Scientist: A lysine on our target, Protein C10, lies against a tryptophan of the 86-residue minibinder, in a largely helical site rich in hydrophobic side chains.

The target is: MASASTQPAALSAEQAKVVLAEVIQAFSAPENAVRMDEARDNACNDMGKMLQFVLPVATQIQQEVIKAYGFSCDGEGVLKFARLVKSYEAQDPEIASLSGKLKALFLPPMTLPPHGPAAGGSVAAS

The starting binder is: SNESESSGGSSSLIKRIIRLIVELFKEVYRYFKKAGPEALTEEALMEAFRREVKKKDISEKIKEKAIDYIDWIIPVLYKLLRRKLQ

Folding the sequences together gives this model.
Amino acid sequence: MASASTQPAALSAEQAKVVLAEVIQAFSAPENAVRMDEARDNACNDMGKMLQFVLPVATQIQQEVIKAYGFSCDGEGVLKFARLVKSYEAQDPEIASLSGKLKALFLPPMTLPPHGPAAGGSVAAS
Amino acid sequence: SNESESSGGSSSLIKRIIRLIVELFKEVYRYFKKAGPEALTEEALMEAFRREVKKKDISEKIKEKAIDYIDWIIPVLYKLLRRKLQ
Repeated sequence: MASASTQPAALSAEQAKVVLAEVIQAFSAPENAVRMDEARDNACNDMGKMLQFVLPVATQIQQEVIKAYGFSCDGEGVLKFARLVKSYEAQDPEIASLSGKLKALFLPPMTLPPHGPAAGGSVAAS
Repeated sequence: SNESESSGGSSSLIKRIIRLIVELFKEVYRYFKKAGPEALTEEALMEAFRREVKKKDISEKIKEKAIDYIDWIIPVLYKLLRRKLQ
């Protein structure tokens, strides 16, 4: 049964939270962490290269997860998911928080030293 | 390319949009570098990207989708640009 009608992306707020959490979790999978690290290394702290190399990988990871929830596995699915999440953000602080956490994973902080993975919490984070 | 049926795994629309964003990011960066970091807000950044997209000689359908994607990642673009300007 190819090209059966895919359910529209009409998720409830509770379902959107589940999907957002699963996308966030996917970035922790070892193979995806490696993909993101390689993209970041190729970018060499250059802003344009960060967008060019990192955004496609992050979007692919997102696309992989959301297709299990009825979103098409192309750019339209990603855009529909984005619109759905945005429609809930104003009224649901948990969705806004999850959306922010997800987007922070797209492009990790560039101010951290390459050698100090845990050092960021010692001086300024009192 | 011979991958006509690979549209199921294809993100060619998103890749095209990201390539456009990378191109436009240079113009947007120059604008805010000249204007100063106090001019930078998410709304101002979104408006700058919207303006630059509308200048491009591409289909209106692609412009609309690019604007939607930019709106989705605007907080990411904002954080990147704000850090680069500081």

How should I read the results?

Colleague: The structures are computed, so every effect on binding is a prediction too, not a measurement. Each mutant is compared with the baseline, the best design so far.

Scientist: The first combines S10N, S11L and K15L in binder helix 1 with L77Y in helix 3. S10 grazes target C73 and D74, S11 and K15 have no stable partners, and L77 rests on target L51. What happens?

Colleague: Predicted affinity decreases. N10 meets target D74, L11 brushes Q63, L15 reaches P56, and Y77 stays on L51. These contacts don't explain the decline, and no single replacement can be blamed.

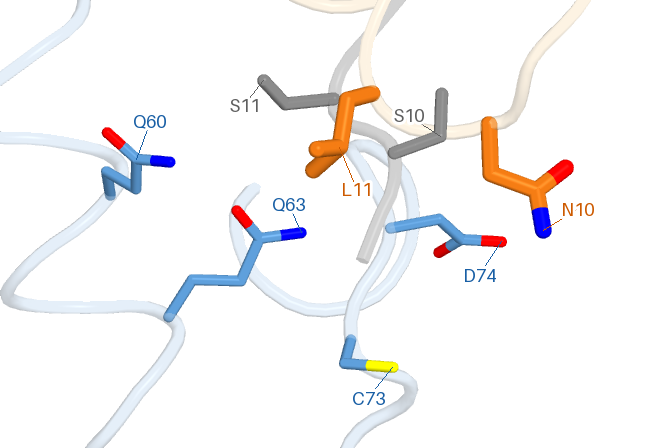
S10N and S11L near target Q63, C73 and D74, with old side chains gray, new ones orange and target residues blue. Dashes in these pictures mark polar contacts in a single prediction; the description keeps to bonds found in a majority of the models.

Scientist: What about S11N, I14Q, P75E and L80W? Binder S11 is free, I14 sits on target T59 and G75, P75 on K103, and L80 on M47, L51 and L107.

Colleague: This mutant scores below the baseline, and the binder shifts. N11 stays free, Q14 only skims target P56 and T59, and E75 hardly reaches K103. W80 lies against target N45, M47, M50 and P108, while binder F25 loses target L51. Added polarity or bulk may unsettle the hydrophobic fit.

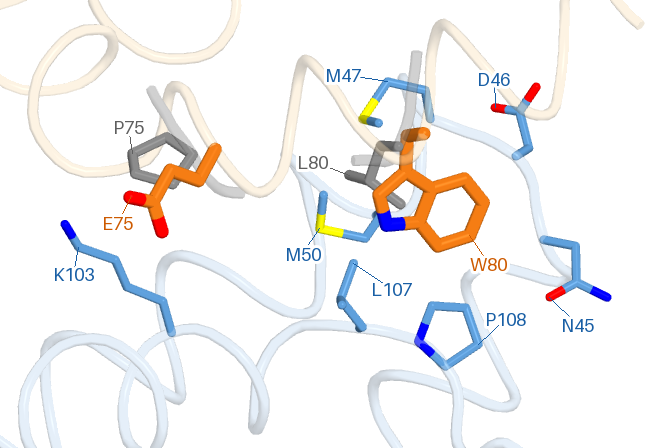
L80W and P75E with target N45, M47, M50, K103 and P108.

Scientist: Binder S7 is in a loop and makes no lasting contact with the target. Does S7V matter?

Colleague: Predicted affinity is essentially unchanged. Binder W72 picks up target L102, but the valine finds no partner, probably because it lies too far away.

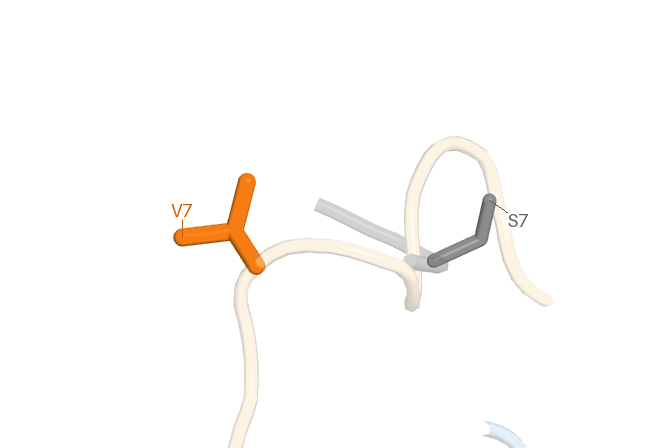
S7V, with the old binder laid onto the new pose and no target residue close enough to draw.

Scientist: Take I14A, Y69N, I73P and L77A together. Binder I14 touches target T59 and G75, while Y69 hydrogen-bonds to T59 and leans on L79. Binder I73 covers target L55 and F106, and L77 meets L51.

Colleague: The calculation strongly disfavors this mutant. It cannot place the binder reliably, so the new contacts are unknown. Smaller side chains remove hydrophobic surface, and proline may distort helix 3, but their effects can't be separated.

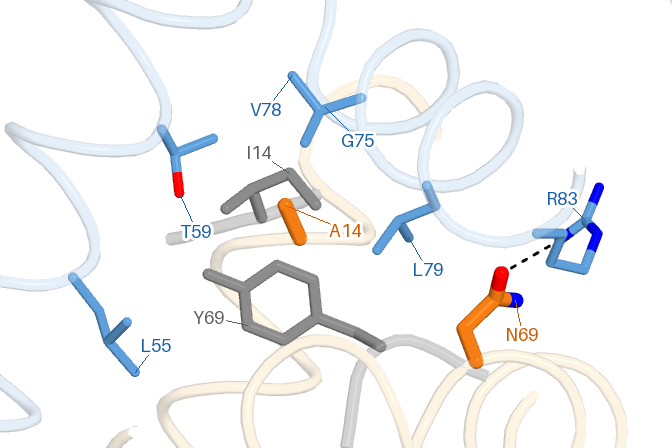
Y69N and I14A with target L55, T59, G75 and L79.

Scientist: And W72F? This helix 3 tryptophan lies against target A82, V85 and K103, with a backbone hydrogen bond to K103.

Colleague: It scores about level with the baseline, so tryptophan stays. F72 touches target A82, K103 and F106, while binder I73 loses F106. A smaller aromatic ring seems adequate in this setting.

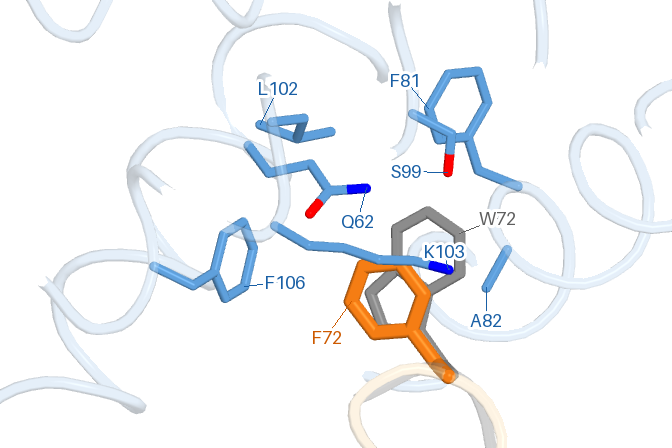
W72F among target A82, K103 and F106.

Scientist: G8Y puts a ring on a binder loop glycine that has no regular partner. How does it fare?

Colleague: The calculation has no real preference. Y8 just brushes target D74, and binder D71 stops packing against target K86. Such a glancing contact probably buries little surface.

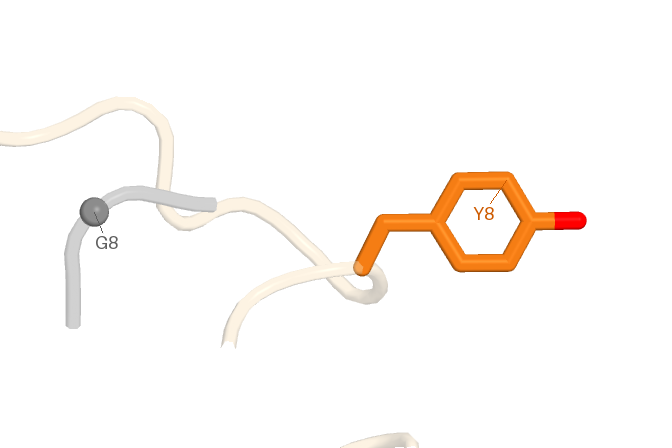
G8Y, with the old binder overlaid on the new pose and no target residue near enough to show.

Scientist: D68K reverses a charge in helix 3, where binder D68 forms a salt bridge with target R83. What follows?

Colleague: Predicted affinity holds about steady, even though K68 now puts a positive charge near that arginine. Perhaps water screens the pair, so neither attraction nor repulsion counts for much.

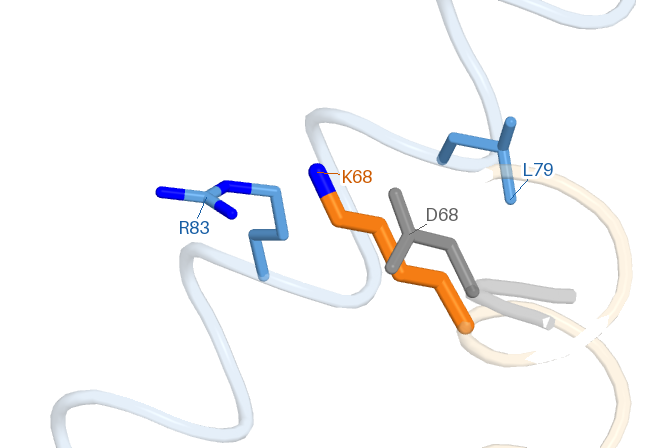
D68K beside target L79 and R83.

Scientist: In binder helix 1, V22 rests against target L51 and Q52. What does V22A do?

Colleague: It scores much like the starting design, which remains the baseline. A22 keeps target Q52 and gives up L51, while binder K15 gains target P56. The valine's extra bulk appears dispensable.

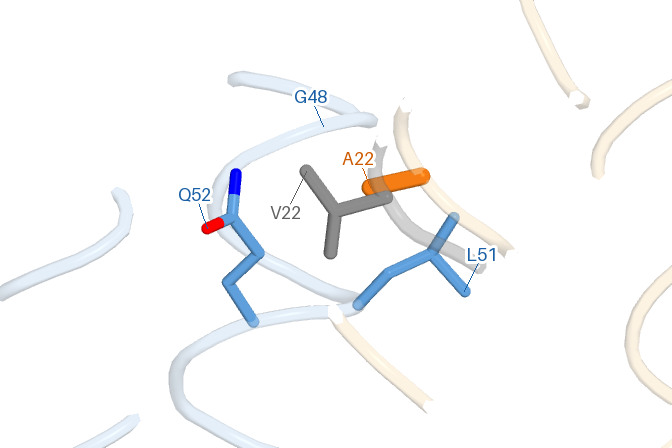
V22A near target G48, L51 and Q52.

Scientist: L80A trims the helix 3 leucine that touches target M47, L51 and L107. What is the result?

Colleague: Predicted affinity increases, and this mutant becomes the baseline. A80 still meets target M47 and L51, though no longer L107. A small side chain may let the helix settle more comfortably here. That would also fit the disfavored mutant containing L80W, although it carried other replacements.

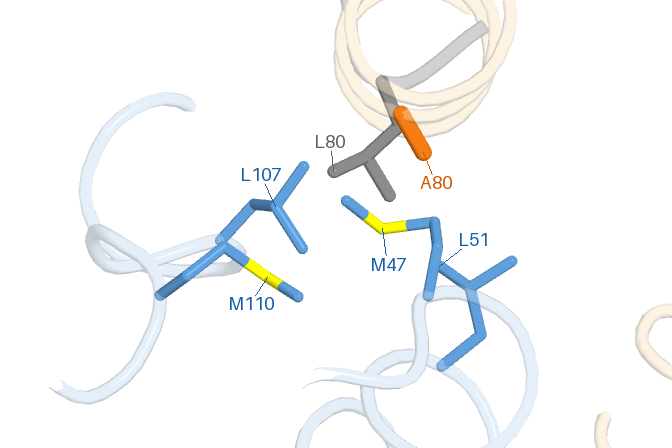
L80A facing target M47, L51, L107 and M110.

Scientist: In that baseline, the binder's own R83, late in helix 3, contacts target M47 and L107 and hydrogen-bonds to the backbone of L107 and P108. What about R83Y?

Colleague: It is neither favored nor disfavored, so the baseline stands. Y83 lies against target M47, M110 and L112. Binder Q86 gains target P113, and binder F25 loses M47. New hydrophobic contact may roughly repay the lost hydrogen bonds.

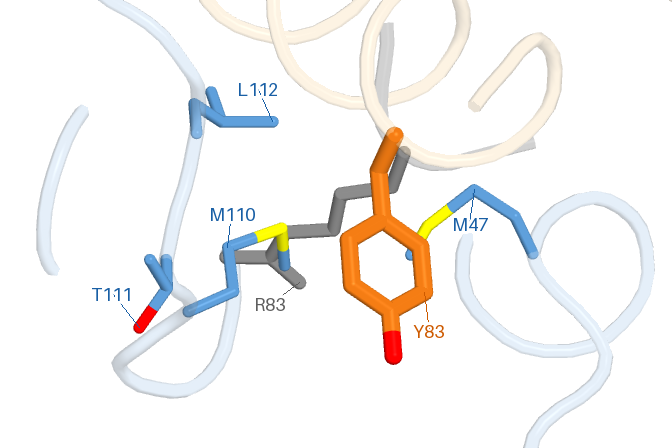
R83Y near target M47, M110 and L112, with the old binder laid onto the new pose.

Scientist: How does I14M compare? The binder's isoleucine sits on target T59 and G75.

Colleague: It scores below the baseline. M14 keeps both partners and adds target V78, but binder W72 trades target V85 for F106, and binder P75 loses K103. The longer, more flexible chain may disturb how the rest of the binder sits.

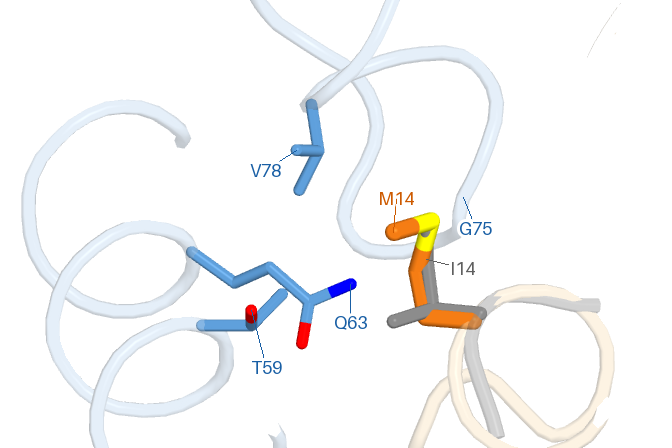
I14M with target T59, G75 and V78.

Scientist: Consider A35I in helix 1 with D71E, R83Y and K84Q in helix 3. Binder A35 has no steady partner, D71 forms a salt bridge with target K86, and K84 grazes M47. Binder R83 holds target M47, L107 and P108 as before.

Colleague: The calculation favors this mutant, and all four replacements join the baseline. I35 stays off the target, E71 keeps the salt bridge, and Y83 meets target M47 and M110. Q84 rests on M47 and hydrogen-bonds to its backbone. Elsewhere, binder F25 gains target G48, W72 gains a hydrogen bond to target Q62, and I73 loses F106. A closer fit around M47 is a plausible reason, but R83Y alone is neutral and the others are not isolated, so the credit belongs to the combination.

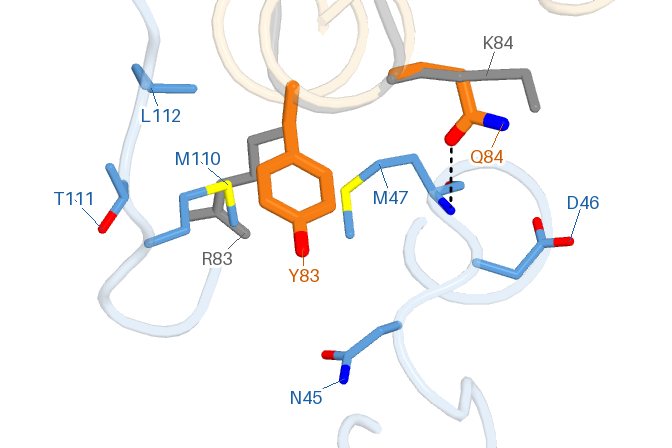
R83Y and K84Q near target D46, M47 and M110, with the old binder overlaid on the new pose.

Scientist: What does Y69N do by itself? The binder's tyrosine hydrogen-bonds to target T59 and leans on L79.

Colleague: Predicted affinity decreases. N69 scarcely reaches L79 and makes no bond to T59. Binder I73 regains target F106, but L13 loses G75, I14 loses T59, and W72 loses its bond to Q62. Asparagine is probably too short to stand in for the ring and its hydroxyl.

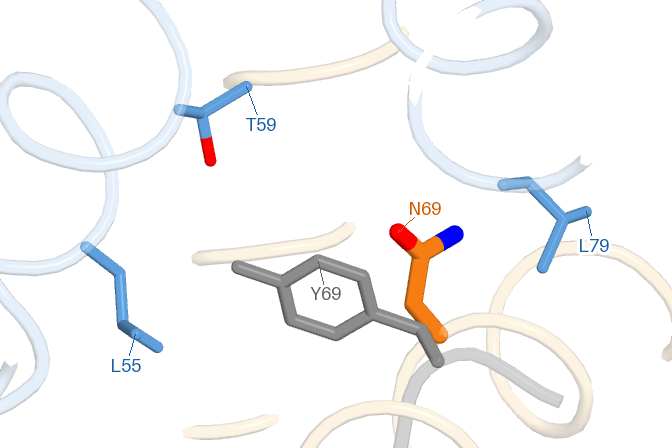
Y69N beside target L55, T59 and L79.

Scientist: And W72F on this baseline? Binder W72 now touches target F81, A82, V85, L102 and K103, with a hydrogen bond to Q62 and a backbone one to K103.

Colleague: Here the calculation disfavors it. F72 retains only A82 and K103, including the backbone bond. Phenylalanine is smaller and lacks the indole NH donor. The tryptophan is more fully engaged than in the starting design, which may explain why the same replacement is tolerated there.

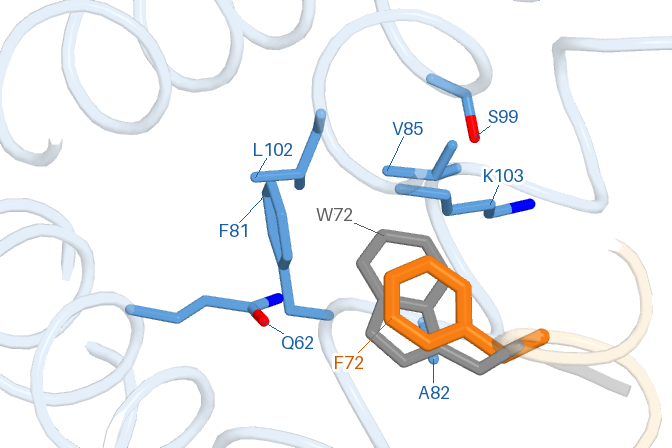
W72F among target Q62, F81, A82, V85, L102 and K103.

Scientist: Suppose we combine F25N, W72E, Q84I and Q86Y. Binder F25 covers target M47, G48 and L51, and W72 has the partners just described. Binder Q84 touches and hydrogen-bonds to target M47, and the terminal Q86 meets P113.

Colleague: That scores far below the baseline. N25 only grazes target L51, which binder A80 loses. E72 touches target A82 and forms a salt bridge with K103, I84 keeps M47 without the hydrogen bond, and Y86 has no stable contact. The new charge pair likely cannot repay so much lost aromatic packing and hydrogen bonding, though each replacement's share is unknown.

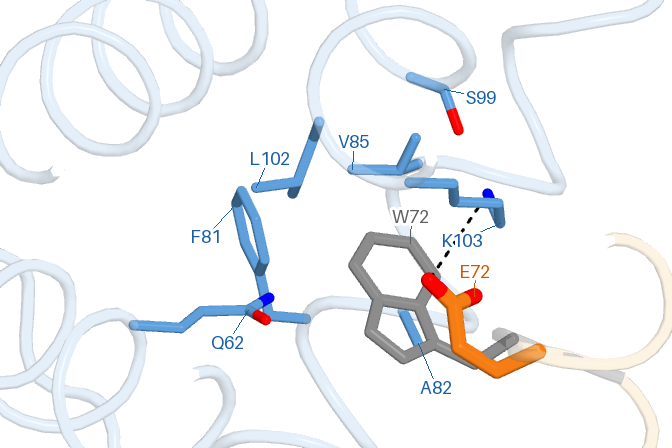
W72E with target Q62, A82, V85 and K103.

Scientist: Binder K26, in helix 1, has no persistent target contact. What does K26R bring?

Colleague: Predicted affinity stays about the same, and the replacement is not kept. R26 forms a salt bridge with target D46, but the cost of shedding water and fixing a flexible chain may cancel the attraction.

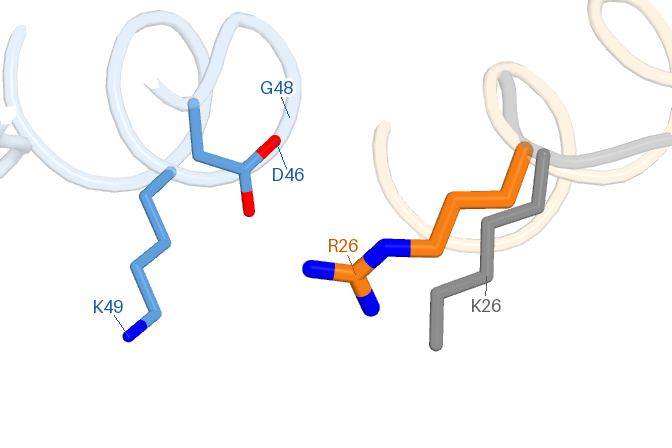
K26R near target D46, G48 and K49.

Scientist: Which design comes out best overall?

Colleague: The one carrying A35I, D71E, L80A, R83Y and K84Q. It scores far above the start, and its interface is predicted with confidence.

Its sequence is: SNESESSGGSSSLIKRIIRLIVELFKEVYRYFKKIGPEALTEEALMEAFRREVKKKDISEKIKEKAIDYIEWIIPVLYKALRYQLQ

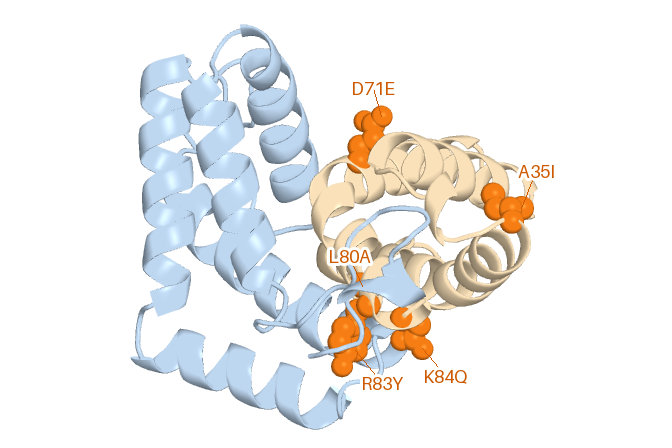
The final complex, with the target pale blue, the binder pale orange and side chains that differ from the start as orange spheres.

Scientist: So what does this target want from a binder?

Colleague: The predictions favor hydrophobic side chains of matched size, supported by hydrogen bonds. Single replacements support isoleucine at binder position 14, against target T59 and G75, and tyrosine at 69, spanning target T59 and L79. They also support tryptophan at 72 when it reaches target Q62 and the surface formed by F81, A82, V85, L102 and K103.

Near target M47 and L51, the calculation prefers a small alanine at binder position 80. Binder Y83 and Q84 are favored as part of a group with I35 and E71. Binder F25, I73 and L77 add hydrophobic contacts, though none is tested alone.

The predictions argue against lengthening binder I14, shrinking Y69 or a fully engaged W72, and stripping several hydrophobic contacts at once. They offer little reward for salt bridges from binder positions 26 and 68, or for larger side chains at loop positions 7 and 8.